The binder covers a mixed surface on its target, a histone acetyltransferase. There are acidic loops, a helix carrying exposed aromatic rings, and a neighboring patch where nonpolar side chains sit beside an arginine.

Target sequence: MTEADESVTDGSEVLADDSDPFAAPIDTVRPSQLYLNGLKLSFVTQWFDFADPSYESLPVRNVGGDWMLTDGHTRAFVAYLSGAEELQVHRDPDDLPMDVYRECLRWCDEEGVTEIADLAGRALNDEDFEEKWVERCRAFADERP

The starting design is a helical minibinder of 63 residues: SLDEFWRRRRRRKFERFIEEARKRYSEEEIEEIEEEYEESEIESDRALIKVLAGASDVYKKFI

Predicted starting complex, target first:
């Protein structure tokens, strides 16, 4: 029997397989975006306790043997700044646009953004983040066959 | 679409905020926050932040 034989209607079984949080060394978690939104960064620093960090586990997906962050780059970067050696993560159970994520990873590799720490110096204001990142991803998605 | 994917992800973040907010706020207060969310036509992270910022100190954890 394979995972394909399990009922899609039993979403709790799928979620239980992939939803349990685990710790990953932070230098092994790959970003899937080139930039941080500076507005979001500002808001996260208002609540994040650098002396006693607390955050919900962050979603990842395995791509080519590596854990790729699928959301929460700002929280991940702030955790890095706090001195975290590990991130609390969980497998992202969503139906992801993986072709877009794989292209984002290629862009990150091309610019040497391969771990959370590499987002240093890549924060943009909200307007520039929309133009340089969000619209870029949208354009790629719109050009897919 | 990618925009539909992003909209769905923002909705989930809002729903998690509401789950936590129910621990602290009355049903009437929750209904007001939910109404604000629906009226705001959330199409960006900025728009989500504005709705949550109007609600409570708890909101910041869901950004």
């Amino acid at each position: 029997m394979t995972e394909a034989d399990e009922s899609v209607t039993d979403g709790s079984e799928v979620l239980a397989d992939d939803s349990d949080p685990f710790a990953a060394p932070i230098d092994t978690v790959r970003p899937s975006q080139l930039y941080l939104n500076g507005l979001k960064l500002s808001f996260v620093t208002q609540w994040f306790d650098f002396a006693d960090p607390s955050y919900e586990s962050l979603p990842v997906r395995n791509v080519g043997g590596d854990w790729m962050l699928t959301d929460g780059h700002t929280r991940a970067f702030v955790a890095y700044l706090s001195g975290a050696e590990e991130l609390q993560v969980h497998r992202d159970p969503d139906d992801l646009p993986m072709d877009v994520y794989r292209e984002c990873l290629r862009w990150c590799d091309e610019e040497g953004v391969t771990e959370i720490a590499d987002l240093a110096g890549r924060a943009l204001n909200d307007e520039d983040f929309e133009e340089k990142w969000v619209e870029r991803c949208r354009a790629f998605a719109d050009e897919r066959p | 679409s990618l925009d539909e994917f992003w909209r769905r992800r923002r909705r989930r973040k809002f729903e998690r905020f509401i789950e936590e907010a129910r621990k602290r706020y009355s049903e009437e207060e929750i209904e007001e926050i939910e109404e604000e969310y629906e009226e705001s036509e959330i199409e960006s992270d900025r728009a989500l932040i504005k709705v949550l910022a109007g609600a409570s100190d708890v909101y910041k954890k869901f950004i």

All structures and binding effects here are computed by a model, not measured. Each step makes substitutions in the parent, the best binder so far, and they carry forward only if the variant becomes the new parent.

## Step 1: Positions 6, 13 and 61

In the binder's first helix, Trp6 rests against target Val134 and Cys137, and Lys13 pairs with target Asp71. In its fourth, Lys61 has no steady contact. Does W6Y+K13R+K61Q gain or lose predicted affinity?

Prediction: It loses affinity. Arg13 keeps the salt bridge, but neither Tyr6 nor Gln61 holds a contact. Losing the tryptophan's packing may be the cost.

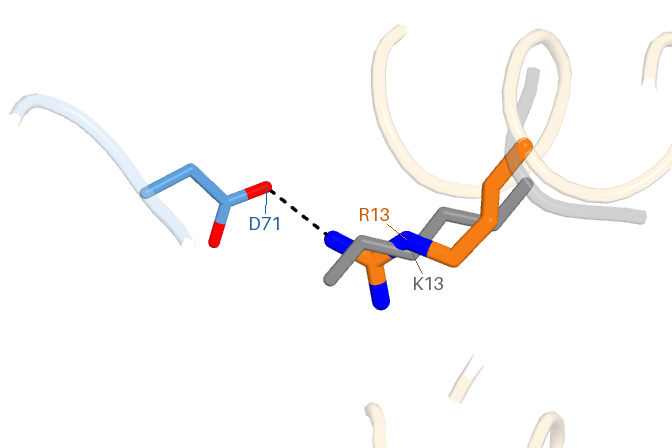
K13R beside target Asp71, with the old side chain gray, the new one orange and target residues blue. Only one of the repeated predictions is pictured each time, with dashes for its possible hydrogen bonds; only those that persist from model to model count as bonds in the text.

## Step 2: Positions 3 and 5

Binder Asp3 forms a salt bridge with target Arg138, while Phe5 nestles against target Leu96, Pro97 and Tyr101. Would D3Q+F5I make a weaker binder in the model?

Prediction: Yes, a weaker one, with no reliable pose to inspect. Removing a charge and a broad ring could loosen this end of the first helix.

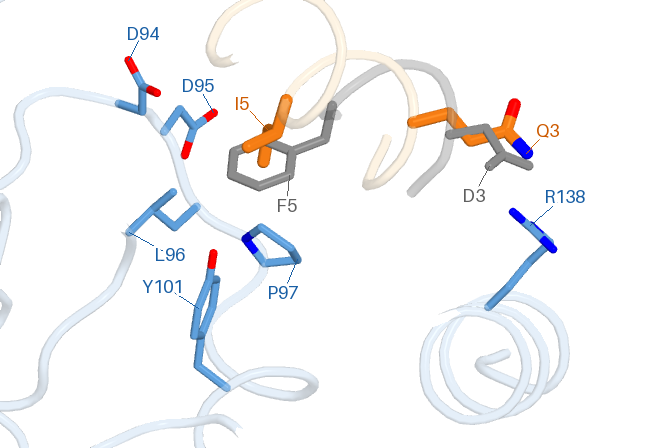
D3Q+F5I with target Leu96, Pro97, Tyr101 and Arg138.

## Step 3: Positions 8 and 46

Binder Arg8 pairs with target Asp94, and Arg46, in the third helix, pairs with target Asp126 while touching Leu39. Should R8Q+R46K go into affinity maturation?

Prediction: It is optional, since binding seems unaffected, and the parent stays. Both salt bridges disappear, though Lys46 keeps the packing. Neither bridge looks essential here.

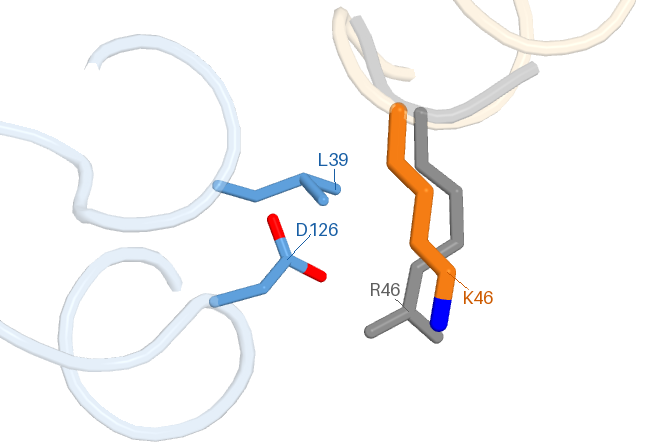
R46K beside target Leu39 and Asp126.

## Step 4: Positions 49, 53, 56 and 61

Binder Ile49 lies against target Leu39, Lys40 and Phe43, while the binder's Ala53, Ser56 and Lys61 lack steady partners. If the budget covers only predicted improvements, does I49V+A53S+S56P+K61L qualify?

Prediction: It qualifies; binding goes up, and this becomes the parent. Val49 gives up target Leu39, but Pro56 meets target Trp47, Ser53 grazes Phe43, and Leu61 brushes Glu56 and Arg75. Binder Tyr59 also settles onto target Phe43. Better coverage of the aromatic rings probably helps.

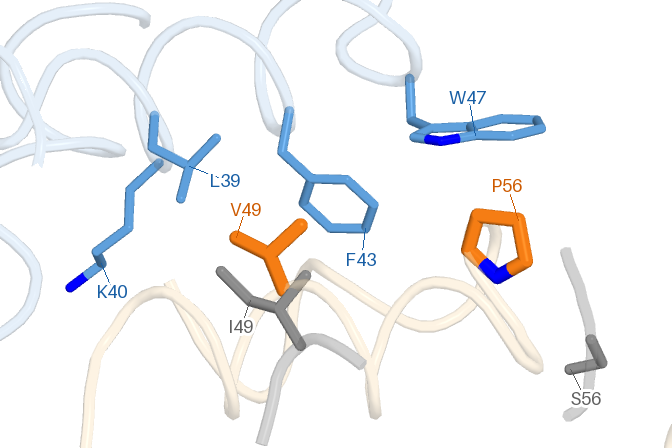
I49V+S56P with target Leu39, Lys40, Phe43 and Trp47.

## Step 5: Positions 2, 9 and 61

Binder Leu2 touches target Val100, Cys137 and Ala141, Arg9 bridges target Asp92 and Asp94, and Leu61 makes only glancing contact. Does modelled affinity rise or fall with L2V+R9I+L61F?

Prediction: It falls sharply, and the binder cannot be placed with confidence. One likely cause is that isoleucine offers the aspartates no countercharge.

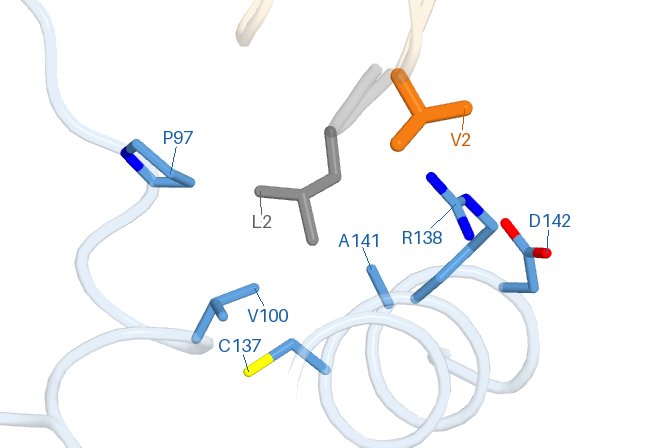
L2V, overlaid on the parent's pose, near target Val100, Cys137 and Ala141.

## Step 6: Positions 3, 9, 56 and 57

D3E+R9K+P56I+D57Q preserves the binder charges facing target Arg138, Asp92 and Asp94. It also replaces the proline on target Trp47 and the binder's unengaged Asp57. Might that weaken computed binding?

Prediction: Yes, greatly, and no dependable pose emerges. Charge alone may be insufficient at position 9, since lysine lacks arginine's broad, hydrogen-bonding tip, but the other substitutions could also be responsible.

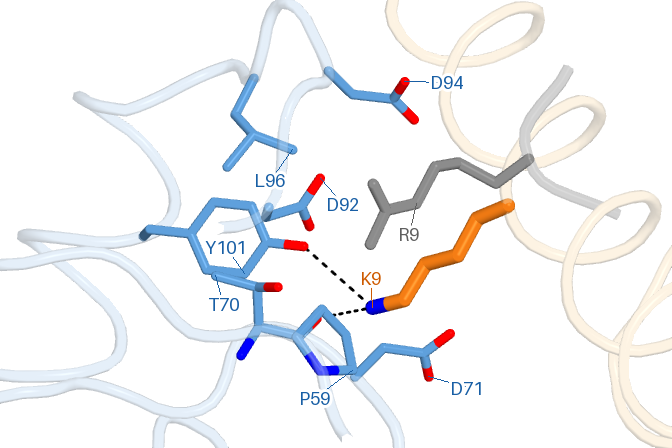
R9K among target Asp71, Asp92 and Asp94.

## Step 7: Positions 3 and 59

Binder Asp3 pairs with target Arg138, and Tyr59 covers target Phe43 and Trp47. Does D3Y+Y59D belong in a maturation round?

Prediction: No; it seems to undermine binding badly. Tyr3 touches target Arg138 without a salt bridge, and Asp59 hardly reaches Trp47. A short, charged side chain is probably a poor cover for aromatic rings.

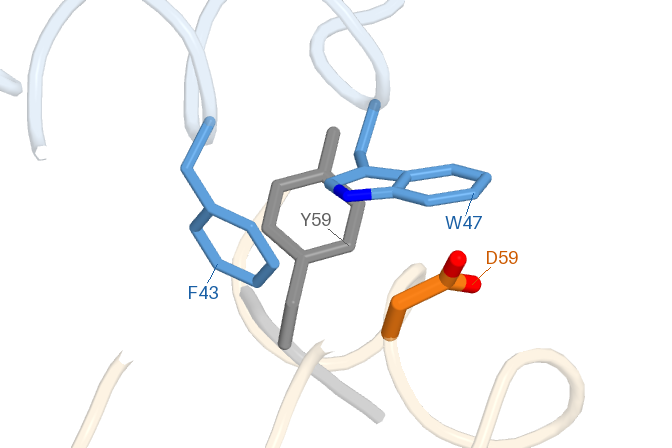
Y59D by target Phe43 and Trp47, with the parent overlaid on the new pose.

## Step 8: Positions 2, 9 and 52

Binder Leu2 sits on target Val100, Cys137 and Ala141, Arg9 holds target Asp92 and Asp94, and Leu52 has no steady partner. Is L2F+R9M+L52P worth funding as a predicted improvement?

Prediction: It isn't; binding goes down. The pose shifts, with Phe2 trading target Cys137 for Pro97 and Met9 merely leaning on target Asp71. The lost salt bridges may matter, and proline could distort the third helix.

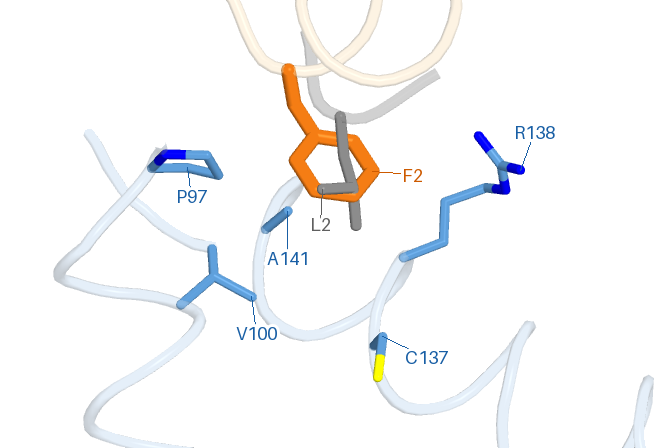
L2F with target Pro97, Val100, Cys137 and Ala141.

## Step 9: Positions 8, 45, 56 and 61

Binder Asp45 pairs with target Lys40 and hydrogen-bonds to Asn37. The binder's Arg8 and Pro56 meet target Asp94 and Trp47 respectively, while its Leu61 skims the surface. Is R8K+D45Y+P56F+L61D expected to gain or lose affinity?

Prediction: It loses affinity. In a shifted pose, Tyr45 lies on target Lys40 and Phe43, but the other new residues find no steady partners. The added ring apparently cannot compensate.

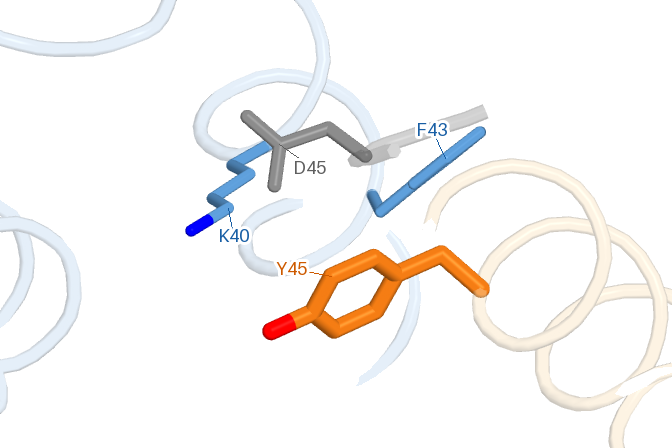
D45Y by target Lys40 and Phe43, with the parent overlaid on the new pose.

## Step 10: Positions 6, 35 and 60

Binder Trp6 rests on target Val134 and Cys137, Lys60 grazes target Ser54 and Arg75, and Glu35, in the second helix, has no steady contact. Would W6R+E35R+K60V give a weaker predicted binder?

Prediction: A stronger one, in fact, and it becomes the parent. Val60 fits against target Phe43, Val44 and Trp47. Arg6 hydrogen-bonds to the backbone of target Val134, and binder Leu61 gains a backbone hydrogen bond with target Glu56. Arg35 stays unengaged, so the new packing and hydrogen bonds are the likelier contributors.

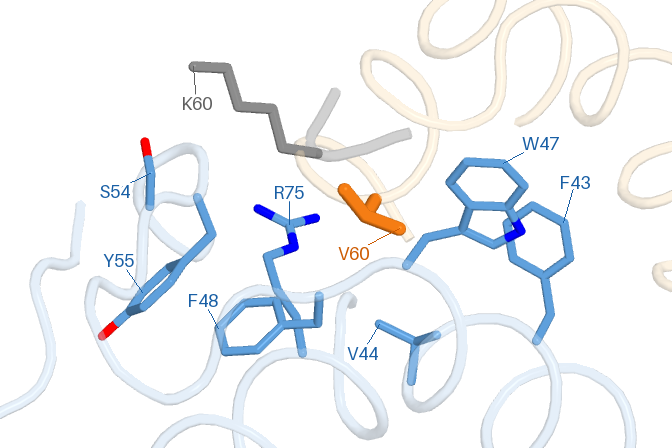
K60V with target Phe43, Val44, Trp47, Ser54 and Arg75.

## Step 11: Positions 6, 9, 53 and 62

Binder Arg6 holds target Val134, and Arg9 its usual aspartates. Binder Ser53 touches target Phe43, and Phe62 meets target Glu56 and Arg75. Should R6Y+R9N+S53W+F62R advance to maturation?

Prediction: No; binding seems far weaker, with no trustworthy pose. Asparagine cannot replace Arg9's charge, and tryptophan may crowd position 53.

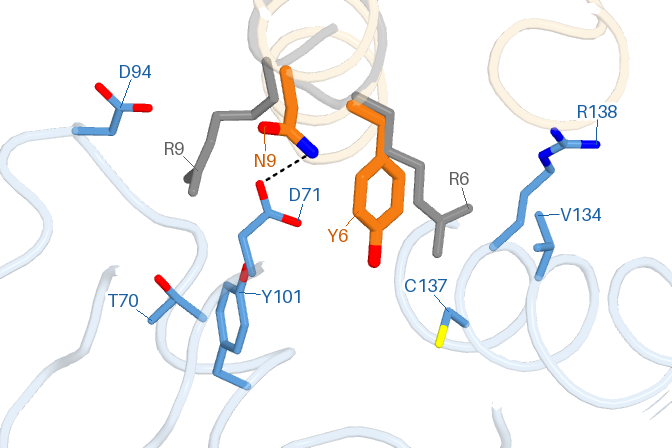
R6Y+R9N near target Asp71, Asp94, Val134 and Cys137.

## Step 12: Positions 9, 45, 59 and 60

Binder Arg9 and Asp45 form salt bridges to the target's aspartates and Lys40, while binder Tyr59 and Val60 share target Phe43. With money only for predicted gains, does R9H+D45E+Y59E+V60W make the cut?

Prediction: It doesn't; binding drops steeply, and the pose is uncertain. The variant plausibly disturbs both the acidic and aromatic sites at once.

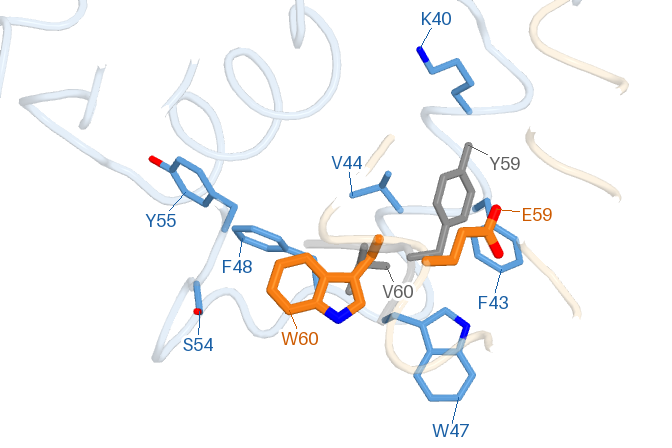
Y59E+V60W with target Phe43, Val44 and Trp47.

## Step 13: Positions 27, 61 and 63

Binder Leu61 touches target Ser54 and bonds to the Glu56 backbone. The binder's terminal Ile63 lies on target Lys40 and Val44, while its Glu27 is unengaged. Does E27P+L61K+I63L raise or lower computed affinity?

Prediction: It lowers it. Pro27 stays unengaged, Lys61 keeps only the backbone bond, and Leu63 retains only target Val44. Binder Phe62 loses its hydrogen bond to target Arg75, suggesting a less snug tail.

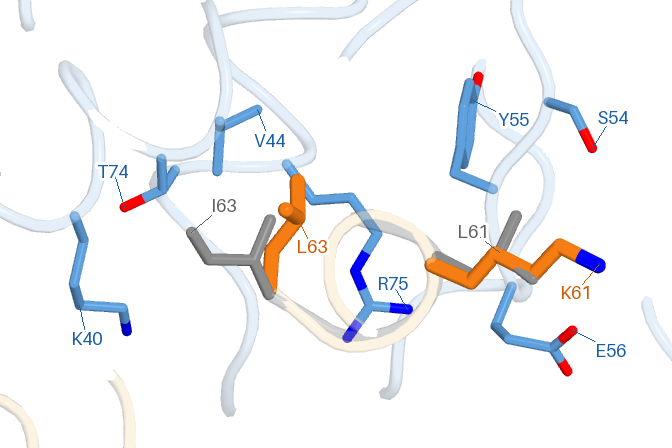
L61K+I63L with target Lys40, Val44, Ser54 and Glu56.

## Step 14: Positions 57, 61 and 63

D57P+L61K+I63L alters the same tail contacts but puts the proline at binder Asp57, which has no steady partner. Is this a weaker binder in the model?

Prediction: Yes, much weaker. Lys61 touches target Ser54 and Tyr55 and moves its backbone bond to Arg75, while Leu63 preserves the old packing. Comparison with step 13 points to Pro57, which makes no steady contact but may strain the fourth helix.

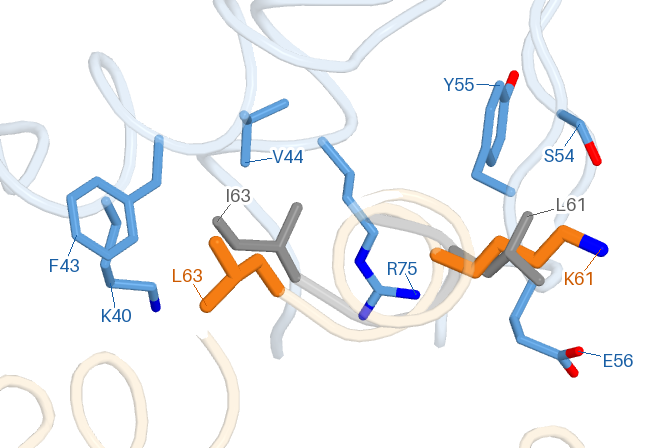
L61K+I63L with target Val44, Ser54, Tyr55 and Arg75.

## Step 15: Positions 6, 12 and 49

Binder Arg6 bonds to target Val134, Arg12 pairs with target Asp94, and Val49 skims target Lys40 and Phe43. Should a maturation round include R6Y+R12E+V49W?

Prediction: No; it seems to damage binding severely. Trp49 adds packing on target Leu39, Lys40 and Phe43, but Tyr6 only brushes target Tyr101. Glu12 puts a negative charge beside target Asp94, probably turning attraction into repulsion.

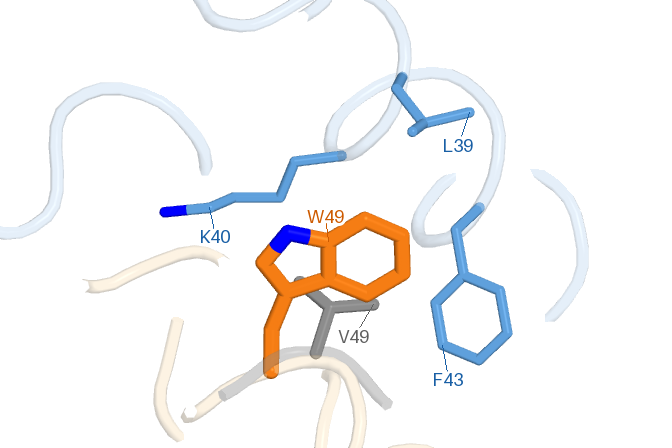
V49W against target Leu39, Lys40 and Phe43.

## Step 16: Positions 12 and 41

Binder Arg12 pairs with target Asp94, and Glu41 sits in a binder loop without steady contact. If only predicted improvements get funded, does R12K+E41Q qualify?

Prediction: It does; binding goes up, making this the parent. Lys12 keeps the salt bridge and Gln41 remains unengaged. Binder Arg9 gains packing on target Asp94, while Asp45 loses its bridge to target Lys40. These contacts do not clearly explain the gain.

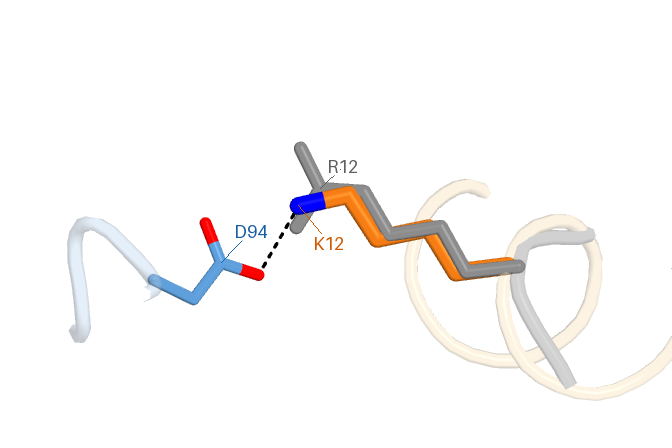
R12K beside target Asp94.

## Step 17: Positions 8, 9, 13 and 61

Binder Arg8, Arg9 and Lys13 together engage target Asp71, Asp92 and Asp94, while Leu61 lies along target Ser54, Tyr55 and Glu56. Does R8F+R9V+K13L+L61V gain or lose modelled affinity?

Prediction: It loses a great deal, leaving no credible pose. Nonpolar side chains presumably leave the acidic loops short of partners.

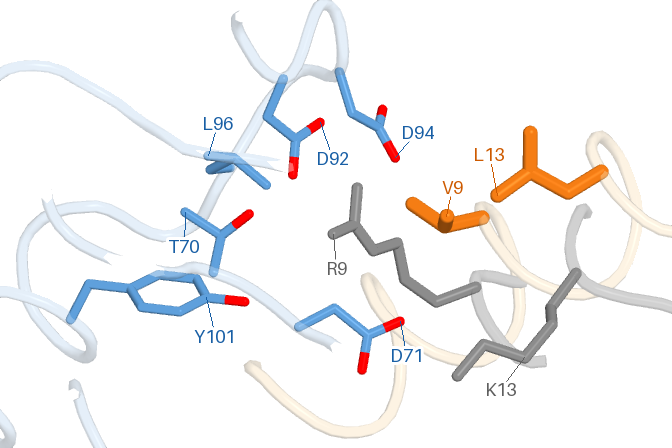
R9V+K13L, overlaid on the parent's pose, near target Asp71, Asp92 and Asp94.

## Step 18: Positions 59 and 61

Binder Tyr59 rests on target Phe43, and Leu61 on target Ser54 and Tyr55. Might Y59A+L61K weaken predicted binding?

Prediction: Yes, drastically, and the placement is unreliable. The first helix is unchanged, which suggests its charges need the support of fourth-helix packing.

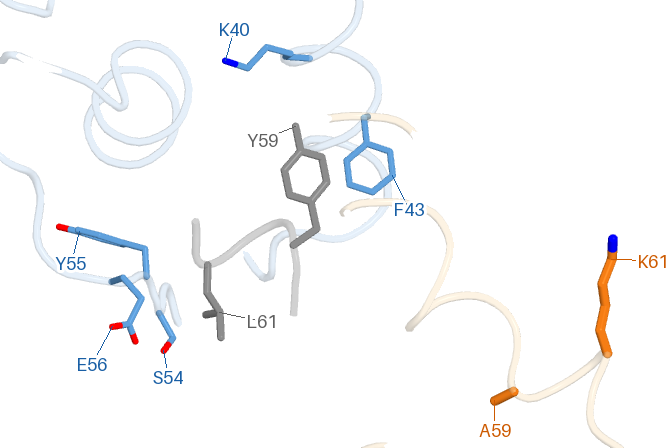
Y59A+L61K, overlaid on the parent's pose, near target Phe43, Ser54 and Tyr55.

## What the target wants

The best design comes from step 16 and is predicted to bind far better than the start. It combines I49V+A53S+S56P+K61L, W6R+E35R+K60V and R12K+E41Q.

Its sequence: SLDEFRRRRRRKKFERFIEEARKRYSEEEIEEIEREYEESQIESDRALVKVLSGAPDVYVLFI

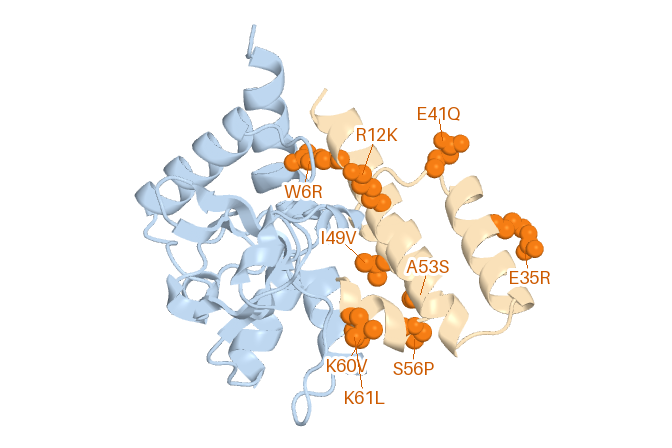
The final complex, with the target pale blue, the binder pale orange and side chains that differ from the start as orange spheres.

The predictions favor a positively charged first helix, with binder positions 8, 9, 12 and 13 facing target Asp71, Asp92 and Asp94. Arg9 looks most important, since every variant replacing it fares worse, though none changes it alone. Position 12 accepts lysine, and position 8 seems more forgiving. Nearby, the favored binder keeps nonpolar Leu2 and Phe5, acidic Asp3 opposite target Arg138, and Arg6 reaching the target's backbone.

Over target Phe43, Val44 and Trp47, the predictions favor nonpolar packing from binder Pro56, Tyr59 and Val60. The binder's Leu61, Phe62 and Ile63 extend that packing, with the first two adding backbone hydrogen bonds.

Because substitutions always come in groups, the warnings are inferences. The predictions disfavor stripping or reversing the positive charges that face the acidic loops, tyrosine at 6, acidic or small residues at 59, charge at 61, and proline at 52 or 57.